Designing a minibinder against a NO VEIN domain

A tryptophan sits in a loop of this target, a NO VEIN domain-containing protein from Enterobacteriaceae, and shares the binding site with a phenylalanine, a tyrosine and a scattering of polar side chains. The starting design was a 79-residue minibinder that met this surface with its second and third helices. Nothing here was measured: every structure and every outcome is a computed prediction.

Target sequence: MPPDKEVGFLGEKFIYEQEVSYAIKNGIPVSEVEWVSQSDPQSPYDIKSVRITPNGKQEYFIEVKSSRSMNESNIYISSRQVKFFQENESNSLLKFVTFISNTQVDTVQEYSLKQLMNEFELSPIKFKLKKLKQ

Starting binder: MRPIEFEFGGKTTRFRDKDELLAFFDEQLEVALEDPTPENIKRIHALHALLIENSDDPEFIAGAREKFFEALEEIHRQR

Here is the predicted structure of the unmutated complex.
């Protein structure tokens, strides 16, 4: 069983390789698939990819959430991520990757932000204090 | 035989063949392991993509892939 720290990396790797495969199959340069979280930890998404649409190539943003079980209560999303996905609803997804072993993915579940809000409840875990102005 | 061109950070580097590209990639993996800046990490991603695009040999691609992800995993462990 991978440590919890490693499961996030493994899930991102799995999804990144899926997106590279899509690019290769569709004649899209592999360099257009970017694993952004590797170079920018502050990014609201992990992977930028590309999809073929009737109007041409379109950017597609993916956040990966990884766990050993979909029942795990420790799935987190930041307010920055929520805002980004609200602003990019038509071309962004959250992908939940579950593992059954160190190297074997069990499931990948995809959610638009709208679908996520229909199936999950968001509970705030941290509050910022601001002093009131006089 | 056309040389392989690599554009990164406003510079163009040319390689005679995929073996020369791989040698440069190996060097850049070590640079990123020693100093994992955003630029160094982006460079090895770009080089890995270029290696994939310039080879039809599954063993060559698999070897490059293994080195690439081993380096990324090690960088991740350091954080």
């Amino acid at each position: 069983m991978p440590p919890d720290k490693e499961v996030g990396f493994l899930g991102e790797k799995f999804i990144y390789e899926q997106e590279v495969s899509y690019a290769i199959k569709n004649g899209i340069p592999v360099s257009e698939v970017e694993w952004v979280s590797q170079s920018d930890p502050q990014s609201p998404y992990d992977i930028k990819s590309v999809r073929i649409t009737p109007n041409g190539k379109q950017e597609y943003f993916i956040e990966v959430k990884s766990s050993r079980s979909m029942n795990e209560s420790n799935i987190y999303i930041s307010s920055r991520q929520v805002k980004f996905f609200q602003e990019n609803e038509s071309n962004s997804l959250l992908k939940f990757v579950t593992f059954i072993s160190n190297t074997q993915v069990d499931t990948v579940q995809e959610y638009s932000l709208k679908q996520l809000m229909n199936e999950f409840e968001l509970s705030p875990i941290k509050f910022k204090l601001k002093k009131l102005k006089q | 035989m056309r040389p392989i061109e690599f554009e990164f950070g406003g510079k163009t580097t040319r390689f005679r063949d995929k073996d020369e590209l791989l040698a440069f990639f190996d060097e850049q993996l070590e640079v990123a392991l020693e100093d994992p800046t955003p630029e160094n990490i982006k460079r090895i991603h770009a080089l890995h993509a270029l290696l994939i695009e310039n080879s039809d040999d599954p063993e060559f691609i698999a070897g490059a892939r293994e080195k690439f992800f081993e380096a990324l995993e090690e960088i991740h462990r350091q954080r």

The tryptophan is the target's W35. The binder's helix 3 lay against it and against the nearby F9 and Y16, while helix 2 ran from the target's Q38 and S39 to its V30. A script chose the edits, and each mutant was built from and compared with the baseline, meaning the best design up to that point. Edited positions always belong to the binder.

1. The first edit was L to Q at position 72, in helix 3, where the leucine rested against the target's F9 and W35. The mutant showed poorer predicted binding. Glutamine still reached F9 but lost W35, and the binder's P38 came away from the target's S39. A polar amide was probably a poor substitute for a compact, greasy side chain between aromatic rings.

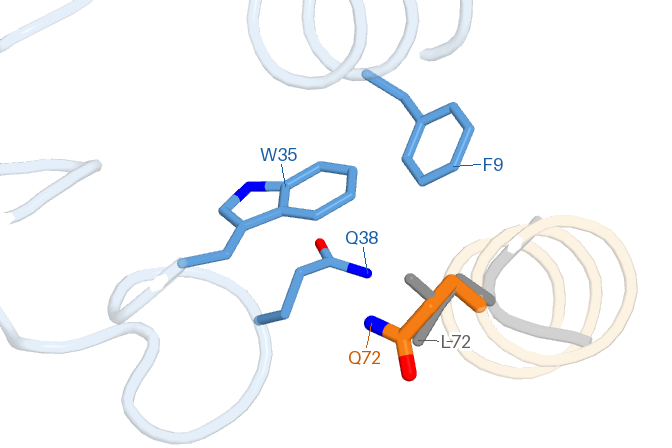
L to Q at position 72 beside the target's F9, W35 and Q38, with the old side chain in gray, the new one in orange and target residues in blue. Throughout, dashed lines are the polar contacts of just the one model drawn; the text goes by what most predictions agree on, which may be fewer bonds.

2. This mutant combined H to Y at position 45, F to Q at position 69 and H to W at position 76. H45, in helix 2, had touched the target's Q38. In helix 3, F69 had lain across the target's K13, Y16, E17 and W35, and H76 had met F9 and K5, hydrogen bonding to the K5 backbone. The mutant was predicted to bind far less strongly. No reliable bound structure emerged. Losing the broad F69 ring is a plausible cause, but the other edits may have shared the blame.

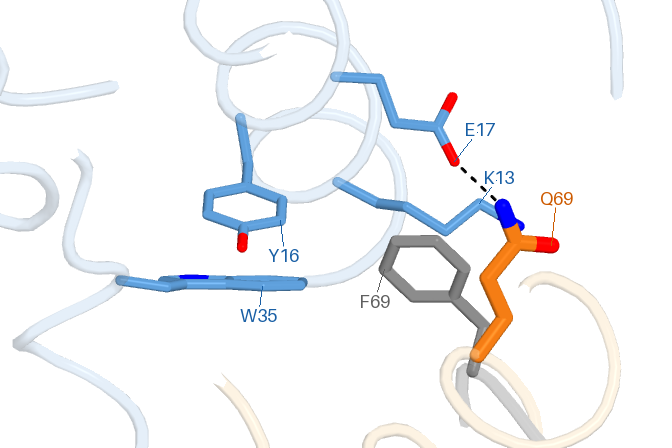
F to Q at position 69, with the target's K13, Y16, E17 and W35.

3. Next came I to L at position 41, F to Y at position 69 and H to F at position 76. I41, in helix 2, had leaned on the target's Q38 and S39, while F69 covered the patch around Y16 and H76 held the K5 backbone. Owing to these edits, the modelled complex weakened. L41 only grazed Q38. Y69 hydrogen bonded to E17 but left Y16 and W35, and F76 spread over M1, K5, E6 and F9 without the backbone bond. The new contacts apparently did not repay the lost ones.

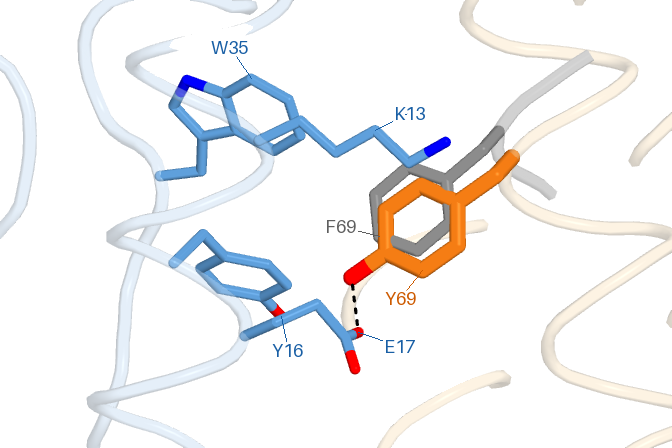
F to Y at position 69, with the target's K13, Y16, E17 and W35.

4. The edit was L to Y at position 72, replacing the leucine that met the target's F9 and W35. The mutant showed much poorer predicted binding. Tyrosine kept both partners and added Q38, but helix 2 rearranged its contacts: the binder's H45 left Q38 for hydrogen bonds to Y16 and the V33 backbone, and its P38 lost S39. The larger ring may have crowded the interface, so extra contacts did not mean a better fit.

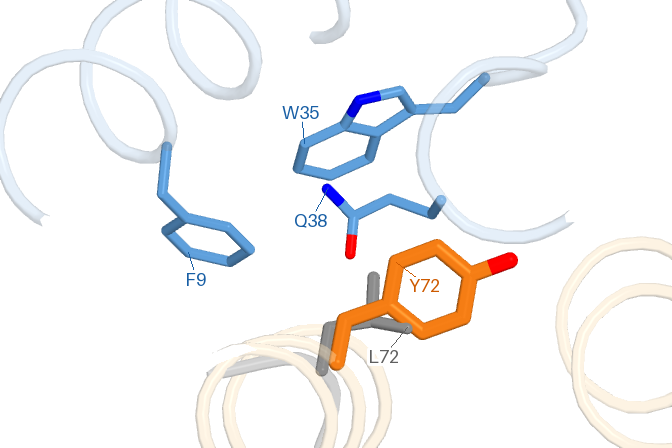
L to Y at position 72, with the target's F9, W35 and Q38.

5. The edit was H to Q at position 45, where the histidine lay against the target's Q38. This mutant was predicted to bind more strongly and became the baseline. Glutamine settled against W35 and hydrogen bonded to its backbone. A flexible side chain tipped with an amide seems well suited to reaching the exposed backbone of a loop.

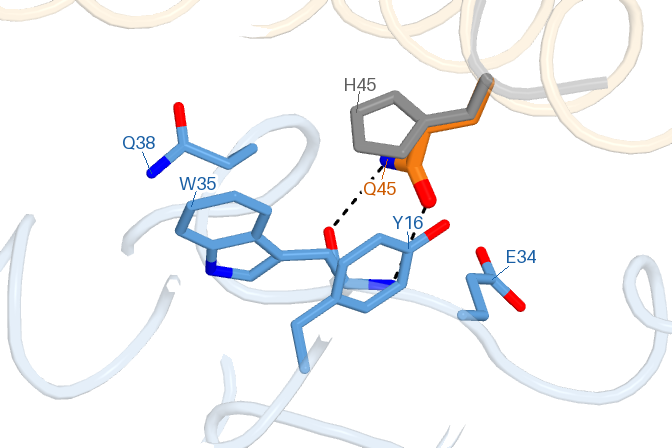
H to Q at position 45, with the target's Y16, E34, W35 and Q38.

6. Three charged residues changed: K to L at position 42, R to K at position 65 and E to D at position 73. K42, in helix 2, had touched the target's S39. In helix 3, R65 had formed a salt bridge with E17 while sitting near the like-charged K13, and E73 had rested on F9 near the like-charged E6. With these edits, the predicted complex weakened sharply. L42 and D73 kept S39 and F9, but K65 hardly reached E17. The binder's Q45 picked up E34, and its H76 lost the K5 backbone bond. The missing bridge and bond may both have mattered.

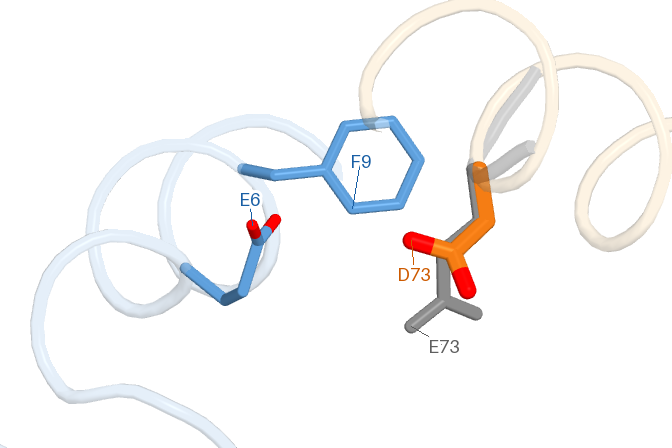
E to D at position 73, with the target's E6 and F9.

7. This mutant carried A to I at position 49, E to Q at position 53 and R to F at position 79. In helix 2, A49 had sat against the target's V30 and S31, and E53 had touched V30 and hydrogen bonded to its backbone. The backbone of R79, at the binder's tail, had bonded to K5. The mutant showed far poorer predicted binding. It could not be placed on the target with any certainty. Isoleucine may have been too bulky for the alanine's spot, though that edit was not tested alone.

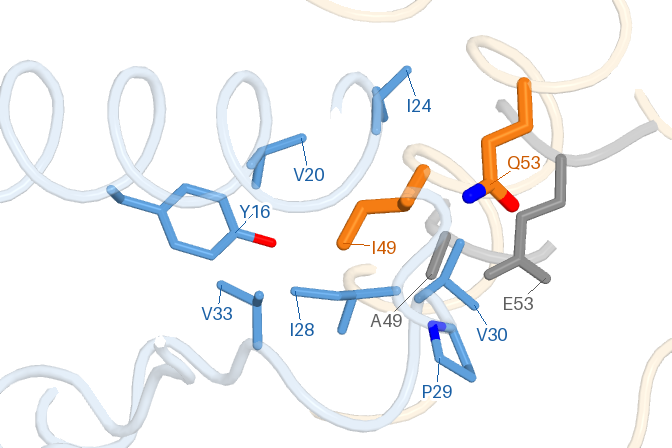
A to I at position 49 and E to Q at position 53, with target residues including I24, P29, V30 and V33.

8. All three edits fell in helix 2: I to T at position 41, Q to N at position 45 and E to R at position 53. The old residues had held the target's Q38 and S39, its W35, and its V30, respectively. The mutant was expected to bind much less strongly. Its placement was unresolved. Asparagine has less reach than glutamine, and arginine cannot accept a hydrogen bond as glutamate does, so the helix may have lost its backbone anchors.

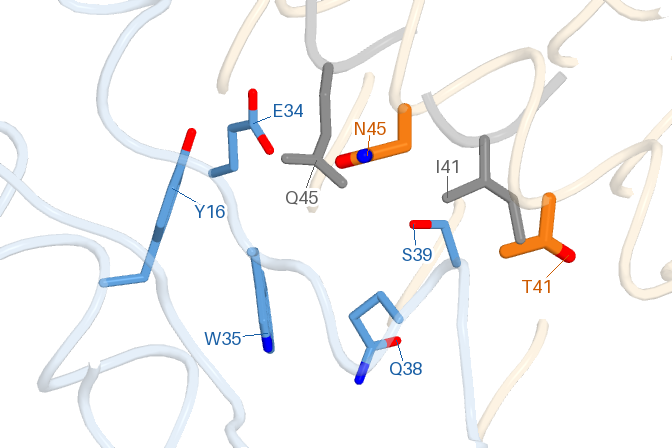
Q to N at position 45 and I to T at position 41, with the target's Y16, E34, W35, Q38 and S39.

9. The edit was H to Y at position 76, where the histidine touched the target's F9 and hydrogen bonded to the K5 backbone. After this edit, the modelled complex stayed about as stable as before, and the baseline was kept. Tyrosine preserved both interactions and also leaned on K5. Either ring, carrying a hydrogen bond donor, appeared able to do the job.

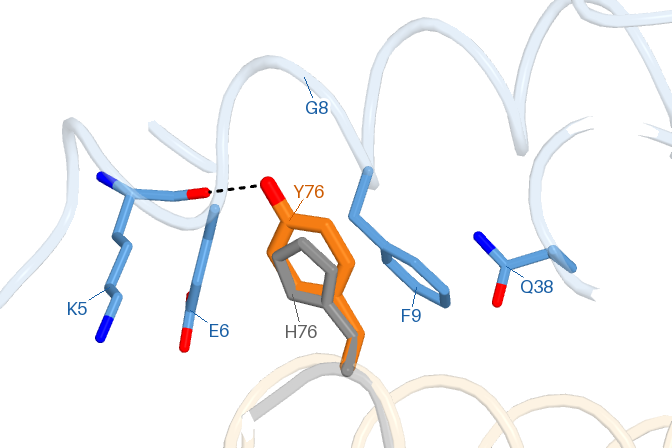
H to Y at position 76, with the target's K5, E6, G8, F9 and Q38.

10. Helix 3 received F to H at position 69, L to W at position 72 and R to H at position 77. F69 and L72 had both contacted the target's W35 and its aromatic neighbors, while R77 only brushed K5 and E6. The mutant showed much poorer predicted binding. No dependable arrangement of the two proteins was found. A more polar ring at 69 and an oversized one at 72 could each have spoiled the packing.

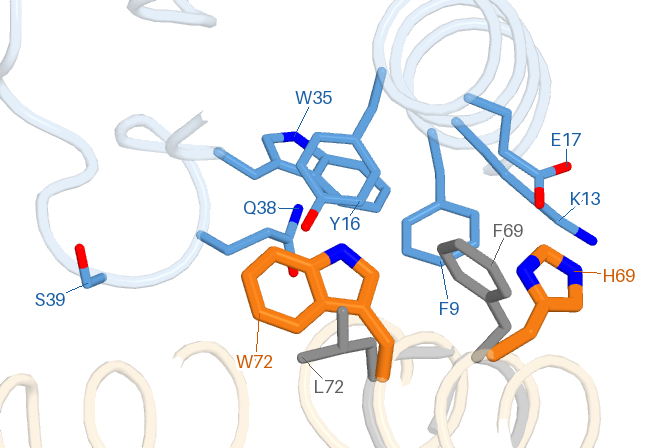
F to H at position 69 and L to W at position 72, laid onto the earlier design's pose, with target residues including F9, Y16 and W35.

11. The edit was E to T at position 7, in the binder's first strand, where glutamate had no lasting contact with the target. The mutant was predicted to bind about as strongly, so the baseline stood. Threonine made no lasting contact either, which likely explains why so little changed.

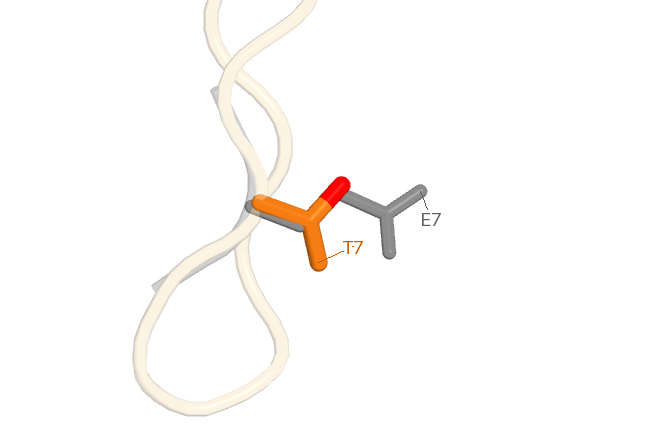
E to T at position 7, with no target residue close enough to be drawn.

12. This mutant had F to L at position 68, F to D at position 69 and R to Q at position 77, all in helix 3. F68 had grazed the target's Y16, F69 had covered K13, Y16, E17 and W35, and R77 had skimmed K5 and E6. Owing to the combination, the computed complex weakened greatly. No convincing bound structure remained. Aspartate is a natural suspect, since it removed a ring and would put a negative charge near E17.

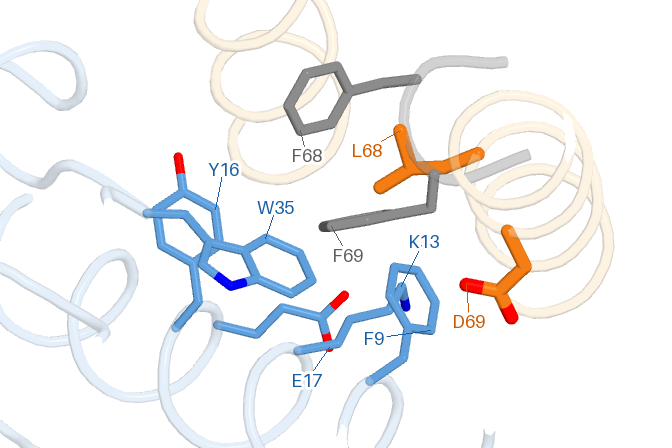
F to D at position 69 and F to L at position 68, with the target's F9, K13, Y16, E17 and W35.

13. The edits were I to Q at position 41, Q to F at position 45 and E to L at position 53. I41 had rested on the target's Q38 and S39, and Q45 and E53 had bonded to the backbones of W35 and V30. The mutant showed poorer predicted binding. Q41 hydrogen bonded to Q38 and kept S39, F45 lay on W35 and Q38, and L53 lost touch with the target. Gains elsewhere included a salt bridge from the binder's K42 to the target's D40, but they seemingly could not offset the lost backbone bonds.

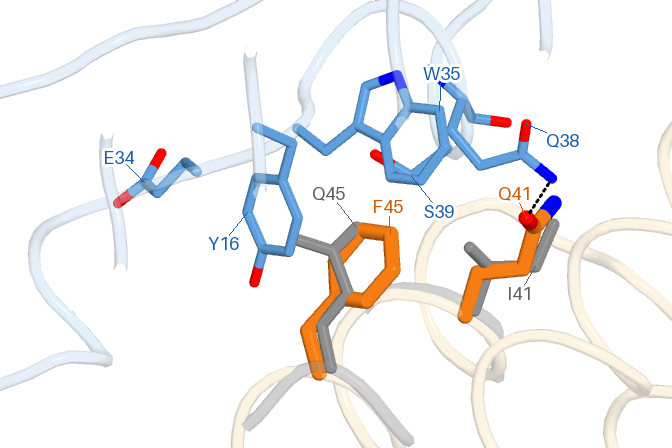
Q to F at position 45 and I to Q at position 41, with the target's Y16, E34, W35, Q38 and S39.

14. This mutant combined P to S at position 38, H to R at position 48 and R to T at position 65. In helix 2, P38 had touched the target's S39 and H48 had no regular partner. R65 had paired with E17, close to K13. The mutant was predicted to bind more strongly, and all three edits entered the baseline. S38 hydrogen bonded to the S39 backbone, R48 took over the E17 salt bridge, and T65 only skimmed E17. Moving the arginine may have preserved the attraction while easing repulsion from K13, but no edit could be credited separately.

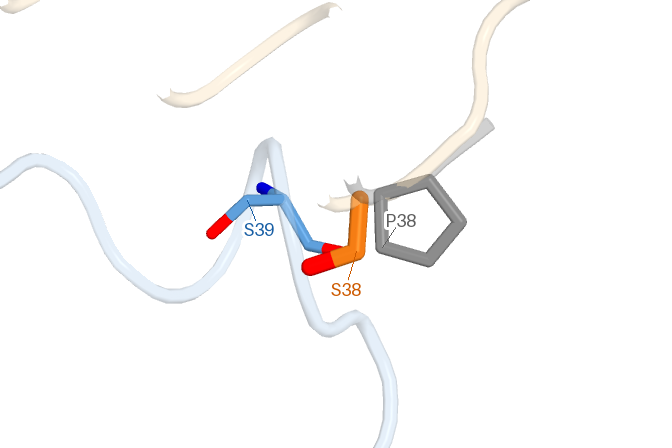
P to S at position 38, with the target's S39.

15. The edit was F to L at position 68, this time alone, at a residue that only brushed the target's Y16. Owing to this edit, the predicted complex weakened. Leucine made no sustained contact with the target. So faint a lost contact hardly explains the result; the ring may also have supported the binder's own packing.

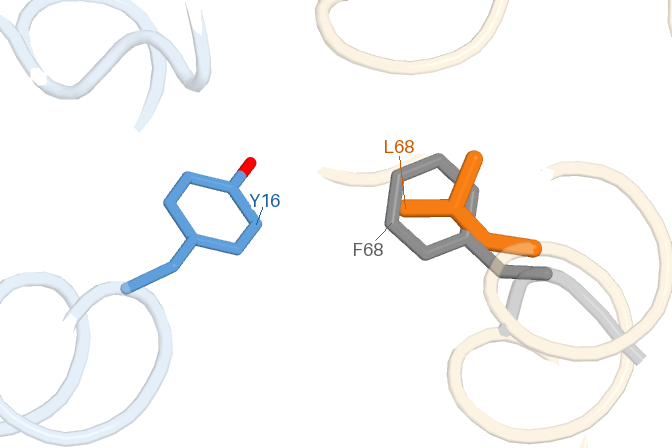
F to L at position 68, with the target's Y16.

16. Helix 3 took T to N at position 65, F to Y at position 69 and R to W at position 77. T65 had grazed the target's E17, F69 had occupied its usual patch, and R77 had come to rest on M1. The mutant showed far poorer predicted binding. Its position on the target was uncertain. Tyrosine at 69 had still allowed a defined complex in mutant 3, so the added hydroxyl may not have been the whole cause.

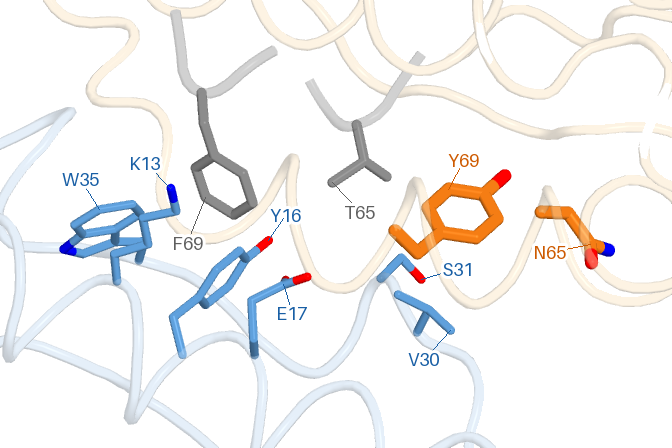
F to Y at position 69 and T to N at position 65, laid onto the earlier design's pose, with target residues including K13, Y16, E17 and W35.

17. The edits were Q to N at position 45, R to K at position 48 and F to K at position 69. Q45 had held the target's W35, R48 had paired with E17, and F69 had touched both, along with K13 and Y16. The mutant was expected to bind far less strongly. No trustworthy complex was obtained. Lysine at 69 would trade a flat ring for a positive charge beside K13, and the other edits may have loosened the polar anchors.

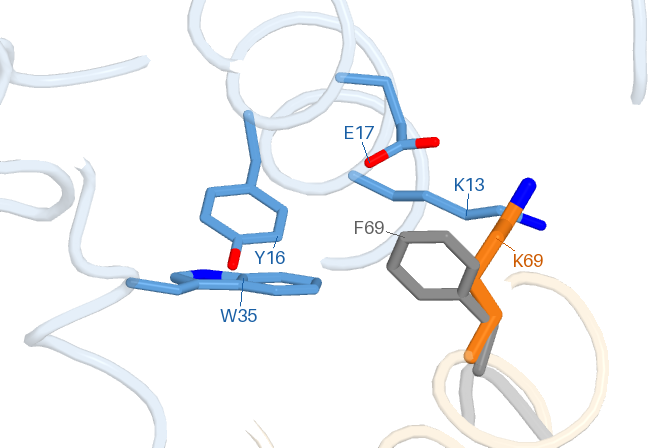
F to K at position 69, laid onto the earlier design's pose, with the target's K13, Y16, E17 and W35.

The best design overall was mutant 14, carrying S38, Q45, R48 and T65. It was predicted to bind far better than the start, with a confidently modelled interface.

Final binder: MRPIEFEFGGKTTRFRDKDELLAFFDEQLEVALEDPTSENIKRIQALRALLIENSDDPEFIAGATEKFFEALEEIHRQR

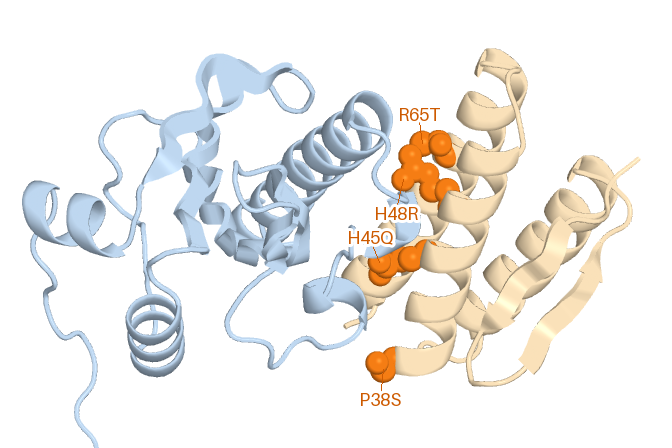
The whole final complex, with the target in pale blue, the binder in pale orange and the side chains that differ from the start as orange spheres.

Against this target, the predictions favor a hydrophobic center on helix 3. The binder's L72 fitted between the target's F9 and W35, where both a polar amide and a larger tyrosine fared worse. F69 covered K13, Y16, E17 and W35, and every mutant replacing it lost ground, although always with other edits present. F68 was worth keeping despite its faint contact.

Around that center, the predictions favor polar side chains that reach the target's backbone. The clearest case was glutamine at binder position 45, bonded to W35. Histidine or tyrosine served at 76 for K5, while glutamate at 53 for V30 and serine at 38 for S39 have support only from combined edits. The same caveat applies to pairing the target's E17 with an arginine at 48 instead of 65, and to keeping I41 against Q38 and S39 and a small A49 against V30. The changes to avoid, on these predictions, are polarity or extra bulk in the center, and trading backbone hydrogen bonds for more hydrophobic contact.